# Antibody Fv variants against an Ignavibacteria Hpt domain

The starting design is an antibody Fv, a paired heavy and light variable domain, modelled against an Hpt domain-containing protein from Ignavibacteria. All complexes here are computer models, and all binding outcomes are predictions drawn from them.

Target sequence: MRNNLNSAEFKYIRLDYLDELTGGDEEIMEEMLKLFLENTPVSLKNLGELCTQKNYEELKKAAHKFKPTLSYVGILELEGVVPEIEKLAGEADPEGKIPELLKELAFYCEKGVQEISSYFNKKQE

Starting design: VH: EVQLVESGGGLVKPGGSLKLSCAASGFQFSKNWMSWVRQSPEKRLEWVATIKNDGSEKYYPDSVKGRFTISRDNAKNTLYLQMSSLRSDDTAIYYCTRYVEVLGAFAYWGQGTILTVSS VL: DIVVTQSPKFMSTSAGDRVSITCKARQDVDFGINWYQQKPGQSPKLLIYRATNRFTGVPDRFTGSGSGTDFTLTISSVQSEDVADYFCQQSYTIPSTFGAGTKLELK

Folding the sequences together gives this model.
């Protein structure tokens, strides 16, 4: 069946963009989803640590690196969030907004991780 | 399994024309961007052309613009490269490649077909 | 056009050694560097995309690193099957451009 991923019941994950970018290649789509699972917890922890340390130069770089991975999974609730973190880090977060944005980022990324993990667990069964 | 099989290479005199073909299988050809990349006898790699999955956008470097035309027939799963005004520095192995947009890379390559431009 | 420069052009090493190949872009290309392997008599094969990501089937011993202008392909323990030419490619802007290649041989 083509697009077995489209039959998955995703509440937060949207795969339309990734399907287009992979040319409908389910193997590559699944590899990109595995990259999201693998990288997202580490990236969230790193962003949080850099924010606590007020290391805005490295925070900007880390947010920039994370942007493409997040965009591929299409979580609409996070649209603009990582770009805003990157921008505010470049300004040294003058109003202290980054911690709230990181909380929002973590919440929805964890929902996405749960959905993608569930998909792979069911496929393994 | 992705398979890309190029054909149509040969010996051509300067100023001549030749059309290369690439037969594709093992993937949804009509959903995928395709490219040609060539490799000179000195082993230098050069991107030559890219075509969007529906054929609506085509891109070329200045070295071949105006002389080469990339095209595709999605009903036949075939990619083409029409070459004209050939020069000796067009001598190369021409590879058909599947460009995967999310990777930003030429992810799958054919075996190549040889074009020689010589007097 | 963004020129990318590889070094070294040629490398002779022993099996099990760690080797590094560098790719330097003349201007910032973000993470837009890919690495390809071409074994003798074969077509190029994608190894690393977007500077750091291994393509499907690529062994763990291949690692890509860097961003901006300076990029490195590292082979942590060279195997006999790694004898090949290696090419970097910037895919940040059109026209996409390749480095001149690095030939890896075993002693």
């Amino acid at each position: 069946m083509r697009n077995n991923l489209n039959s998955a019941e995703f509440k937060y994950i949207r795969l339309d963009y990734l399907d287009e970018l992979t040319g409908g290649d389910e193997e590559i789509m699944e590899e990109m989803l595995k990259l999201f699972l693998e990288n997202t917890p580490v990236s969230l922890k790193n962003l949080g640590e850099l924010c606590t340390q007020k290391n805005y130069e490295e925070l900007k770089k880390a947010a920039h690196k994370f942007k493409p991975t997040l965009s591929y999974v299409g979580i609409l609730e996070l649209e603009g969030v990582v770009p805003e973190i990157e921008k505010l880090a470049g300004e040294a977060d003058p109003e202290g907004k980054i911690p709230e944005l990181l909380k929002e980022l973590a919440f929805y990324c964890e929902k996405g991780v749960q959905e993608i993990s569930s998909y792979f667990n069911k496929k393994q069964e | 399994e992705v398979q890309l099989v190029e054909s149509g290479g040969g010996l051509v005199k300067p100023g001549g024309s030749l059309k290369l073909s690439c037969a594709a299988s093992g993937f949804q050809f009509s959903k995928n961007w395709m490219s040609w990349v060539r490799q000179s006898p000195e082993k230098r790699l050069e991107w030559v052309a890219t075509i969007k999955n529906d054929g609506s956008e085509k891109y070329y470097p200045d070295s071949v613009k105006g002389r080469f035309t990339i095209s595709r027939d999605n009903a036949k799963n075939t990619l083409y490269l029409q070459m004209s005004s050939l020069r000796s520095d067009d001598t190369a192995i021409y590879y058909c490649t599947r460009y995967v947009e999310v990777l930003g890379a030429f992810a799958y390559w054919g075996q190549g077909t040889i074009l020689t431009v010589s007097s | 056009d963004i020129v990318v420069t590889q070094s070294p052009k040629f490398m002779s090493t022993s099996a099990g050694d760690r080797v590094s190949i560098t790719c330097k872009a003349r201007q910032d290309v973000d993470f837009g560097i890919n690495w390809y392997q071409q074994k003798p008599g074969q077509s190029p094969k994608l190894l690393i995309y977007r500077a750091t990501n291994r393509f499907t089937g690529v062994p763990d011993r291949f690692t890509g690193s860097g961003s901006g202008t300076d990029f490195t392909l590292t082979i942590s323990s060279v195997q006999s099957e790694d004898v090949a030419d290696y090419f970097c490619q910037q895919s940040y802007t059109i026209p996409s451009t390749f480095g001149a290649g690095t030939k890896l041989e075993l002693k």

Numbering runs sequentially along each chain and follows no antibody scheme. The heavy chain sits over the target's G23–D25 loop and the helices beside it. Heavy CDR-H1 meets the loop's glycines, while CDR-H3 pairs with target D25 and lies against a largely nonpolar patch around L21, I28, M32 and Y72. Light CDR-L1 reaches target H64 and K65.

Each variant is built on, and compared with, the best design so far, called the incumbent.

## 1. Heavy N32E/light F31S

Heavy N32 in CDR-H1 rests on target G23 and hydrogen-bonds to its backbone, while light F31 in CDR-L1 lies against target K65. Swapping both gives a large predicted loss, with no reliable pose. Glutamate lacks asparagine's side-chain hydrogen-bond donor and serine offers little packing surface, so either could be responsible.

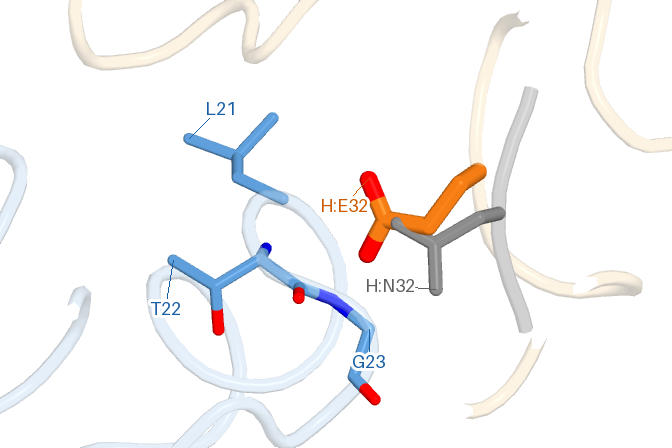
Heavy N32E beside target L21, T22 and G23, with the old side chain gray, the new one orange and the target's residues blue. Each close-up shows one of several predicted models, with close polar atoms joined by dashes; only those that persist from model to model count as bonds in the text.

## 2. Heavy R98Q

Heavy R98, at the base of CDR-H3, forms a salt bridge with target D25. With glutamine here, the variant ranks far worse and cannot be placed confidently on the target. A shorter, neutral side chain cannot make the ion pair, which probably helps hold the Fv on this acidic loop.

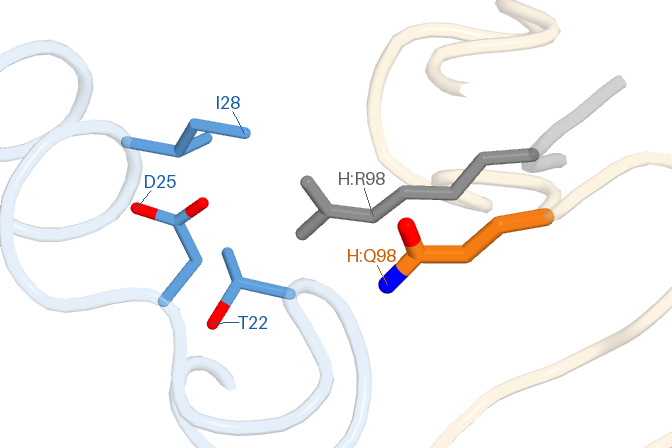
Heavy R98Q with target T22, D25 and I28.

## 3. Heavy Y108V

Heavy Y108, at the other end of CDR-H3, only grazes target D25 and I28. The valine variant is expected to be a much weaker binder, and its pose is uncertain. Such faint contacts do not explain the drop, though the ring may support the shape of CDR-H3.

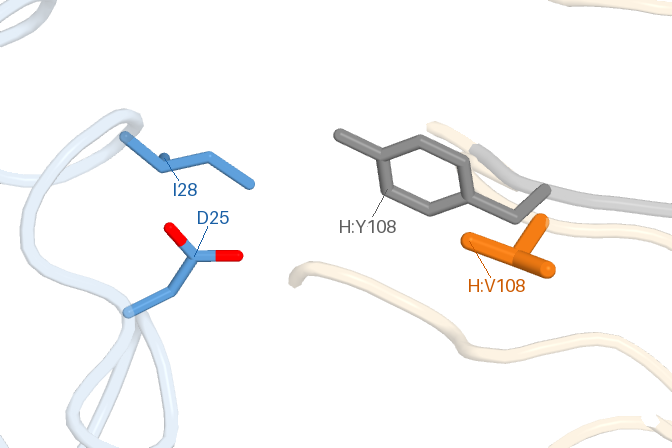
Heavy Y108V near target D25 and I28.

## 4. Light F31D/T52D

These swaps put aspartate at light F31, which leans on target K65, and at light T52 in CDR-L2, which has no lasting target contact. The ranking is essentially unchanged, so the starting design stays. Neither aspartate engages the target steadily. The ring's packing is either dispensable here or offset by the added negative charge near a lysine.

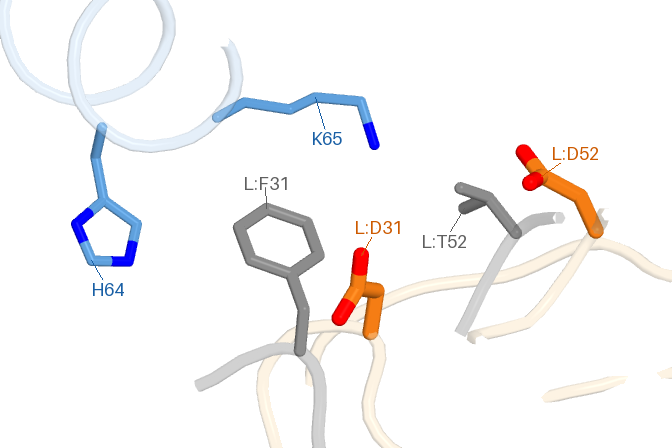
Light F31D/T52D with target H64 and K65.

## 5. Heavy K31R/N53H

Heavy K31 in CDR-H1 lies against target G23, and heavy N53 in CDR-H2 makes no consistent target contact. The pair of swaps brings a predicted gain and is carried forward. Heavy R31 keeps the G23 packing and adds a salt bridge to target D19, while heavy H53 stays uninvolved. Arginine's reach and broad charged tip offer a plausible explanation, but neither swap is tested alone.

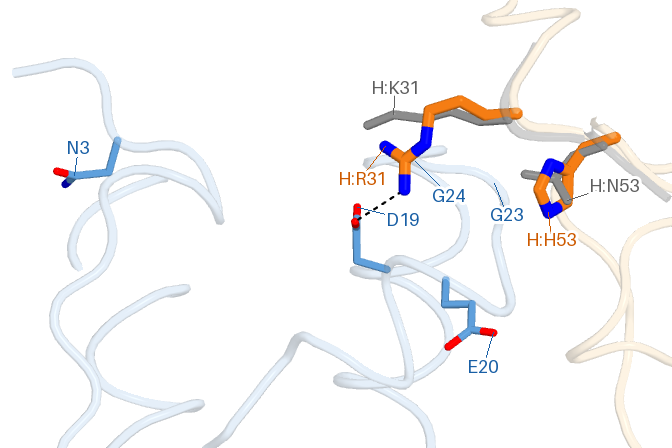
Heavy K31R/N53H, with target D19, E20, G23 and G24 among the residues drawn.

## 6. Light T56D

Light T56 in CDR-L2 brushes target E27 and E31. Aspartate here ranks about level with the incumbent and is not kept. Its negative charge lands close to that of target E27, an unhelpful pairing that may cost little because the position is peripheral.

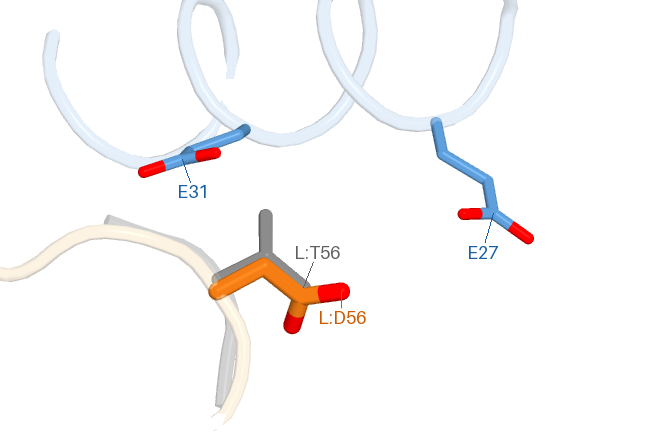
Light T56D beside target E27 and E31.

## 7. Heavy V102I/L103V

Heavy V102 in CDR-H3 nestles among target L21, T22, M32 and Y72, with a backbone-to-backbone hydrogen bond to L21. Its neighbor, heavy L103, just reaches target I28 and M32. Enlarging the first and shortening the second produces a large predicted loss.

Both new residues keep the old contacts, and light F31 gains packing on target H64, so the contacts do not account for the result. Crowding at heavy 102 and poorer filling at heavy 103 are both possible.

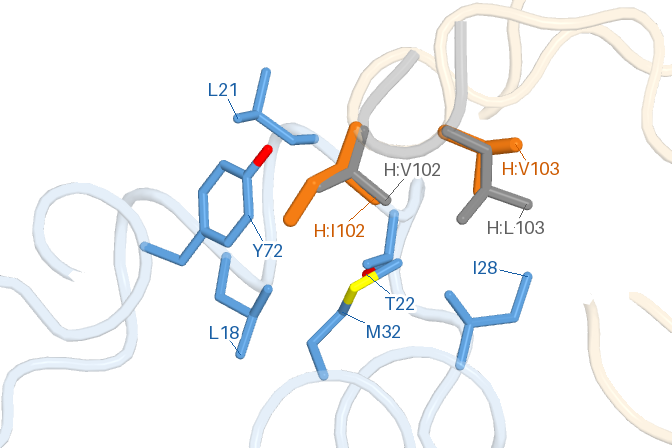
Heavy V102I/L103V against target L21, T22, I28, M32 and Y72.

## 8. Heavy R31S/light R50I

Heavy R31 pairs with target D19 and packs against G23, whereas light R50 in CDR-L2 has only a glancing contact with target Y72. This variant ranks far worse, and no dependable pose emerges. Serine cannot make the D19 salt bridge, but the second swap also strips a positive charge from the Fv, and their effects cannot be separated.

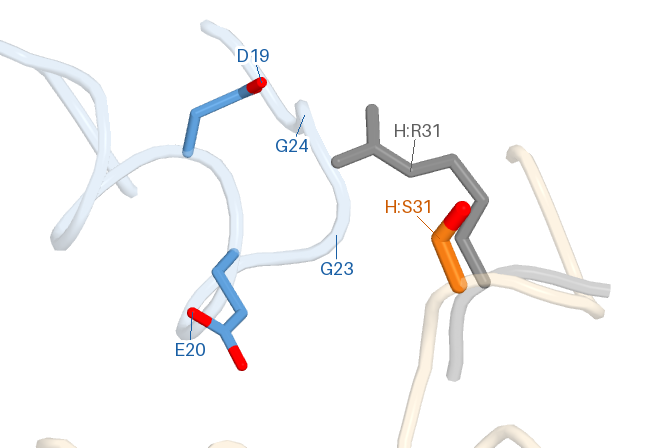
Heavy R31S with target D19, E20, G23 and G24.

## 9. Heavy V102N

This swap changes only heavy V102, the residue surrounded by target L21, T22, M32 and Y72. A much weaker binder is expected, and the model settles on no clear pose. Asparagine is close to valine in size, but burying its amide in this mostly nonpolar pocket probably means shedding water without finding new hydrogen-bond partners.

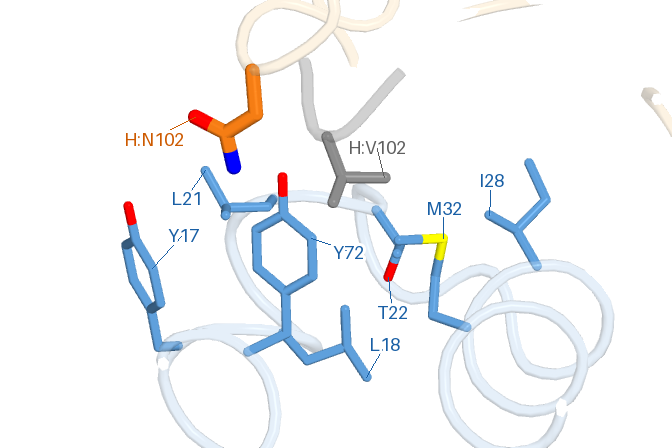
Heavy V102N laid onto the earlier design's pose, among target L21, T22, M32 and Y72.

## 10. Light T52D

Light T52, still without a steady target contact, becomes aspartate, this time with light F31 left in place. The variant ranks better and becomes the incumbent. Light D52 forms a salt bridge with target K65, the likely source of the improvement. That bridge is absent in variant 4, perhaps because the light F31 ring helps position the lysine, although the heavy chains also differ.

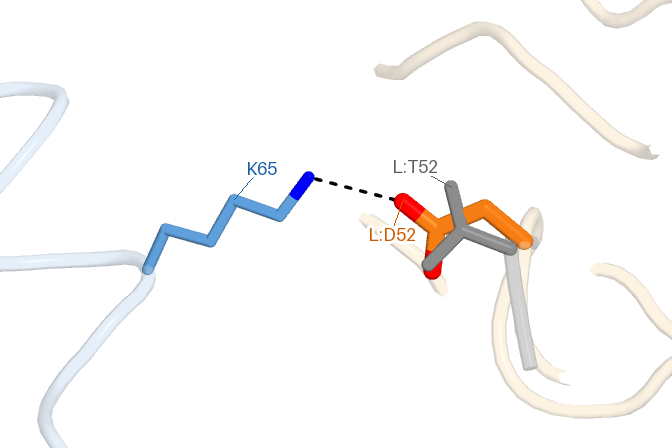
Light T52D beside target K65.

## 11. Light Y49R

Light Y49, a framework residue just before CDR-L2, skims target M32 and L35. Arginine in its place gives a large predicted loss. The new side chain does pack on target M32, but it brings a charge to a hydrophobic surface and finds no salt-bridge partner. The aromatic ring probably suits this spot better and may also brace the neighboring loops.

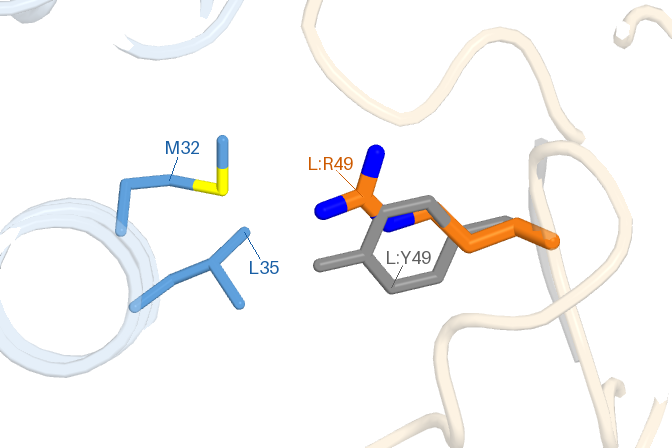
Light Y49R with target M32 and L35.

## 12. Heavy R31K/E101L

Heavy R31, the partner of target D19 and G23, returns to lysine. Heavy E101 in CDR-H3, which packs on target L21 and shares a backbone hydrogen bond with it, becomes leucine. The prediction barely moves, and the incumbent stands.

Heavy K31 keeps the G23 packing without the salt bridge, and heavy L101 retains both interactions with L21. Either both swaps are mild, or leucine's nonpolar surface makes up for the missing bridge.

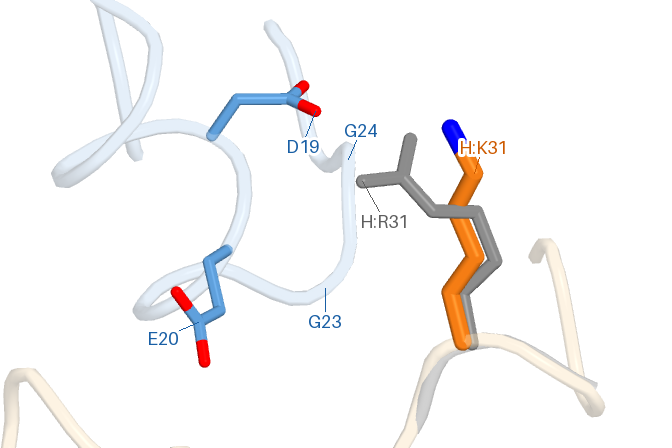
Heavy R31K near target D19, E20, G23 and G24.

## 13. Heavy L103Y

Heavy L103 makes only marginal contact with target I28 and M32. With tyrosine here, the Fv is expected to be a stronger binder, and the swap is kept. Heavy Y103 packs against target I28 and hydrogen-bonds to target E31. A large ring with a polar tip seems to fit this boundary between nonpolar and acidic surface, enough to outweigh a lost hydrogen bond from heavy R98 to the target's T22 backbone.

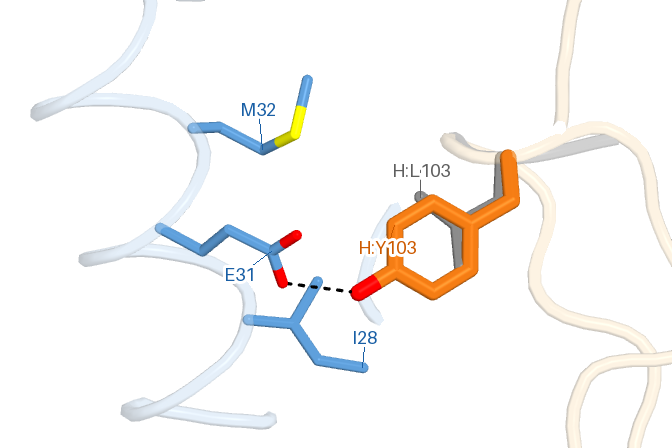
Heavy L103Y with target I28, E31 and M32.

## 14. Heavy Y103I/light F31L

Aliphatic residues replace heavy Y103, which contacts target I28 and E31, and light F31, which rests on target K65. The result ranks far worse. Heavy I103 scarcely reaches target I28 and M32 and has no hydroxyl for E31, while light L31 still packs on K65. The contacts point toward the heavy swap, though the light one may contribute.

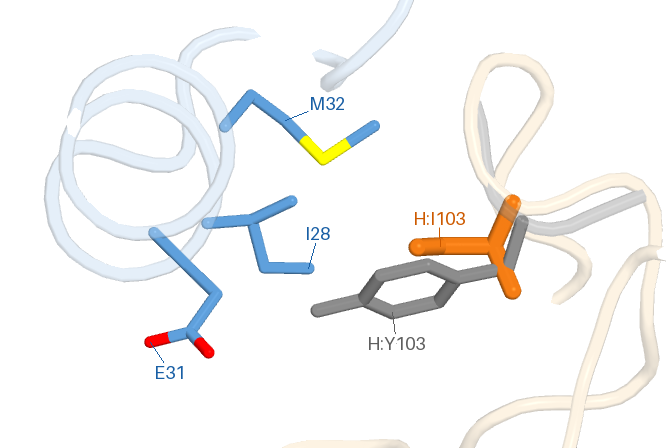
Heavy Y103I with target I28, E31 and M32.

## 15. Heavy R31I

Isoleucine replaces heavy R31, which bridges to target D19 and covers G23. The predicted loss is large. Heavy I31 packs on target R2 and G23, but the salt bridge is gone. Heavy Q28 also loses its hydrogen bond to the target's G24 backbone, and heavy E101 sits close to the like-charged target E20. Since lysine is tolerated without the bridge, a long, positive side chain may matter beyond that one ion pair.

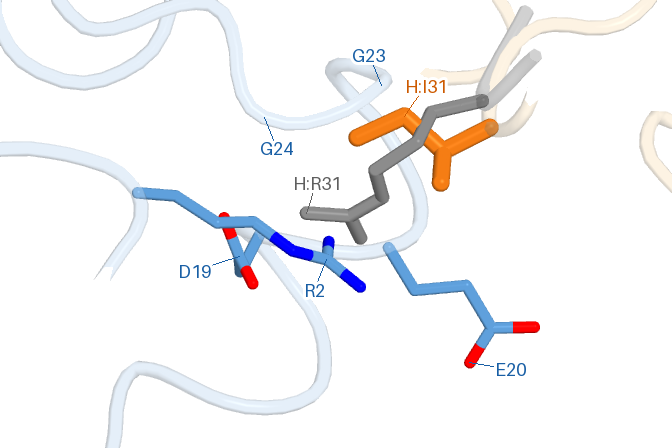
Heavy R31I with target R2, D19, E20, G23 and G24.

## 16. Heavy V102T

Heavy V102, backbone-bonded to target L21 and packed against L21, T22, M32 and Y72, has one methyl group exchanged for a hydroxyl. The variant ranks worse, though by less than the asparagine version.

Heavy T102 still touches L21, M32 and Y72 but loses the T22 packing and the backbone bond. Heavy N32 also loses its hydrogen bond to target G23. The shape is nearly unchanged, so polarity is the likely problem.

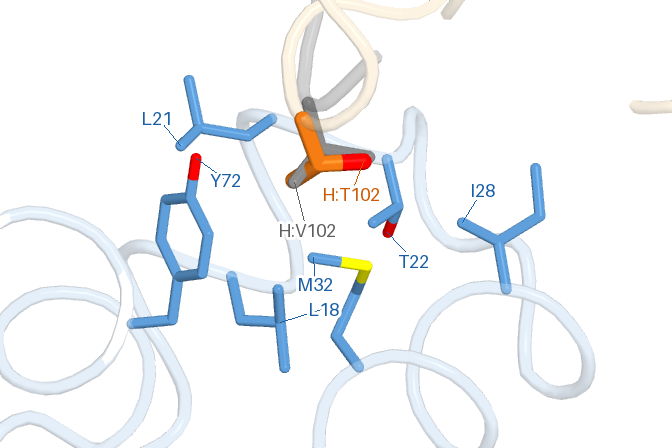
Heavy V102T among target L21, T22, M32 and Y72.

## 17. Heavy R31E/Y103F

One swap reverses the charge of heavy R31, which meets target D19 and G23. The other removes the hydroxyl from heavy Y103, which meets target I28 and E31. Together they give a large predicted loss and no trustworthy pose. Glutamate would probably be repelled by target D19, and phenylalanine cannot hydrogen-bond to target E31, so both may play a part.

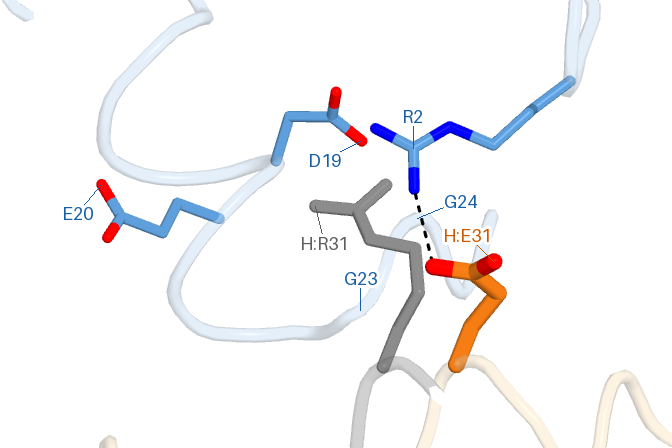
Heavy R31E with target R2, D19, E20, G23 and G24.

## The final design and what the target wants

The best design overall is variant 13, which carries heavy K31R/N53H/L103Y and light T52D. It ranks far better than the start, and its interface is predicted with confidence.

Final design: VH: EVQLVESGGGLVKPGGSLKLSCAASGFQFSRNWMSWVRQSPEKRLEWVATIKHDGSEKYYPDSVKGRFTISRDNAKNTLYLQMSSLRSDDTAIYYCTRYVEVYGAFAYWGQGTILTVSS VL: DIVVTQSPKFMSTSAGDRVSITCKARQDVDFGINWYQQKPGQSPKLLIYRADNRFTGVPDRFTGSGSGTDFTLTISSVQSEDVADYFCQQSYTIPSTFGAGTKLELK

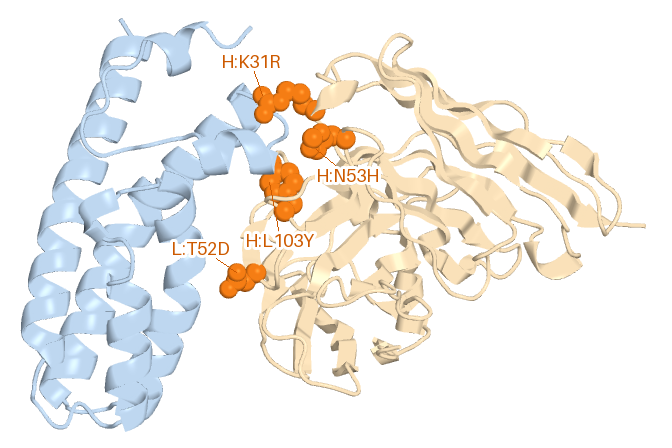
The whole final complex, with the target pale blue, the binder pale orange and the side chains that differ from the start as orange spheres.

The predictions favor a nonpolar center ringed by matched charges. At the center, heavy 102 suits a compact hydrophobic residue, valine being the best tried, packed among target L21, T22, M32 and Y72. Heavy 103 suits tyrosine, which reaches both target I28 and E31. Heavy 101 appears more tolerant, as glutamate and leucine both pack on target L21.

Around the acidic loop, the models favor arginine at heavy 31 and 98, facing target D19 and D25, while heavy Q28 and N32 hydrogen-bond to the loop's backbone. On the light chain, they favor aspartate at 52 opposite target K65, with F31 packed against the same lysine. Light D30 and T56 add hydrogen bonds to target H64 and E31, respectively.

The predictions argue against polar side chains at heavy 102, losing the positive charge at heavy 31 or 98, and probably short aliphatic residues at heavy 103. Heavy Y108 and light Y49 also look worth keeping, since the swap tried at each brings a large predicted loss despite the tyrosine's faint contact with the target.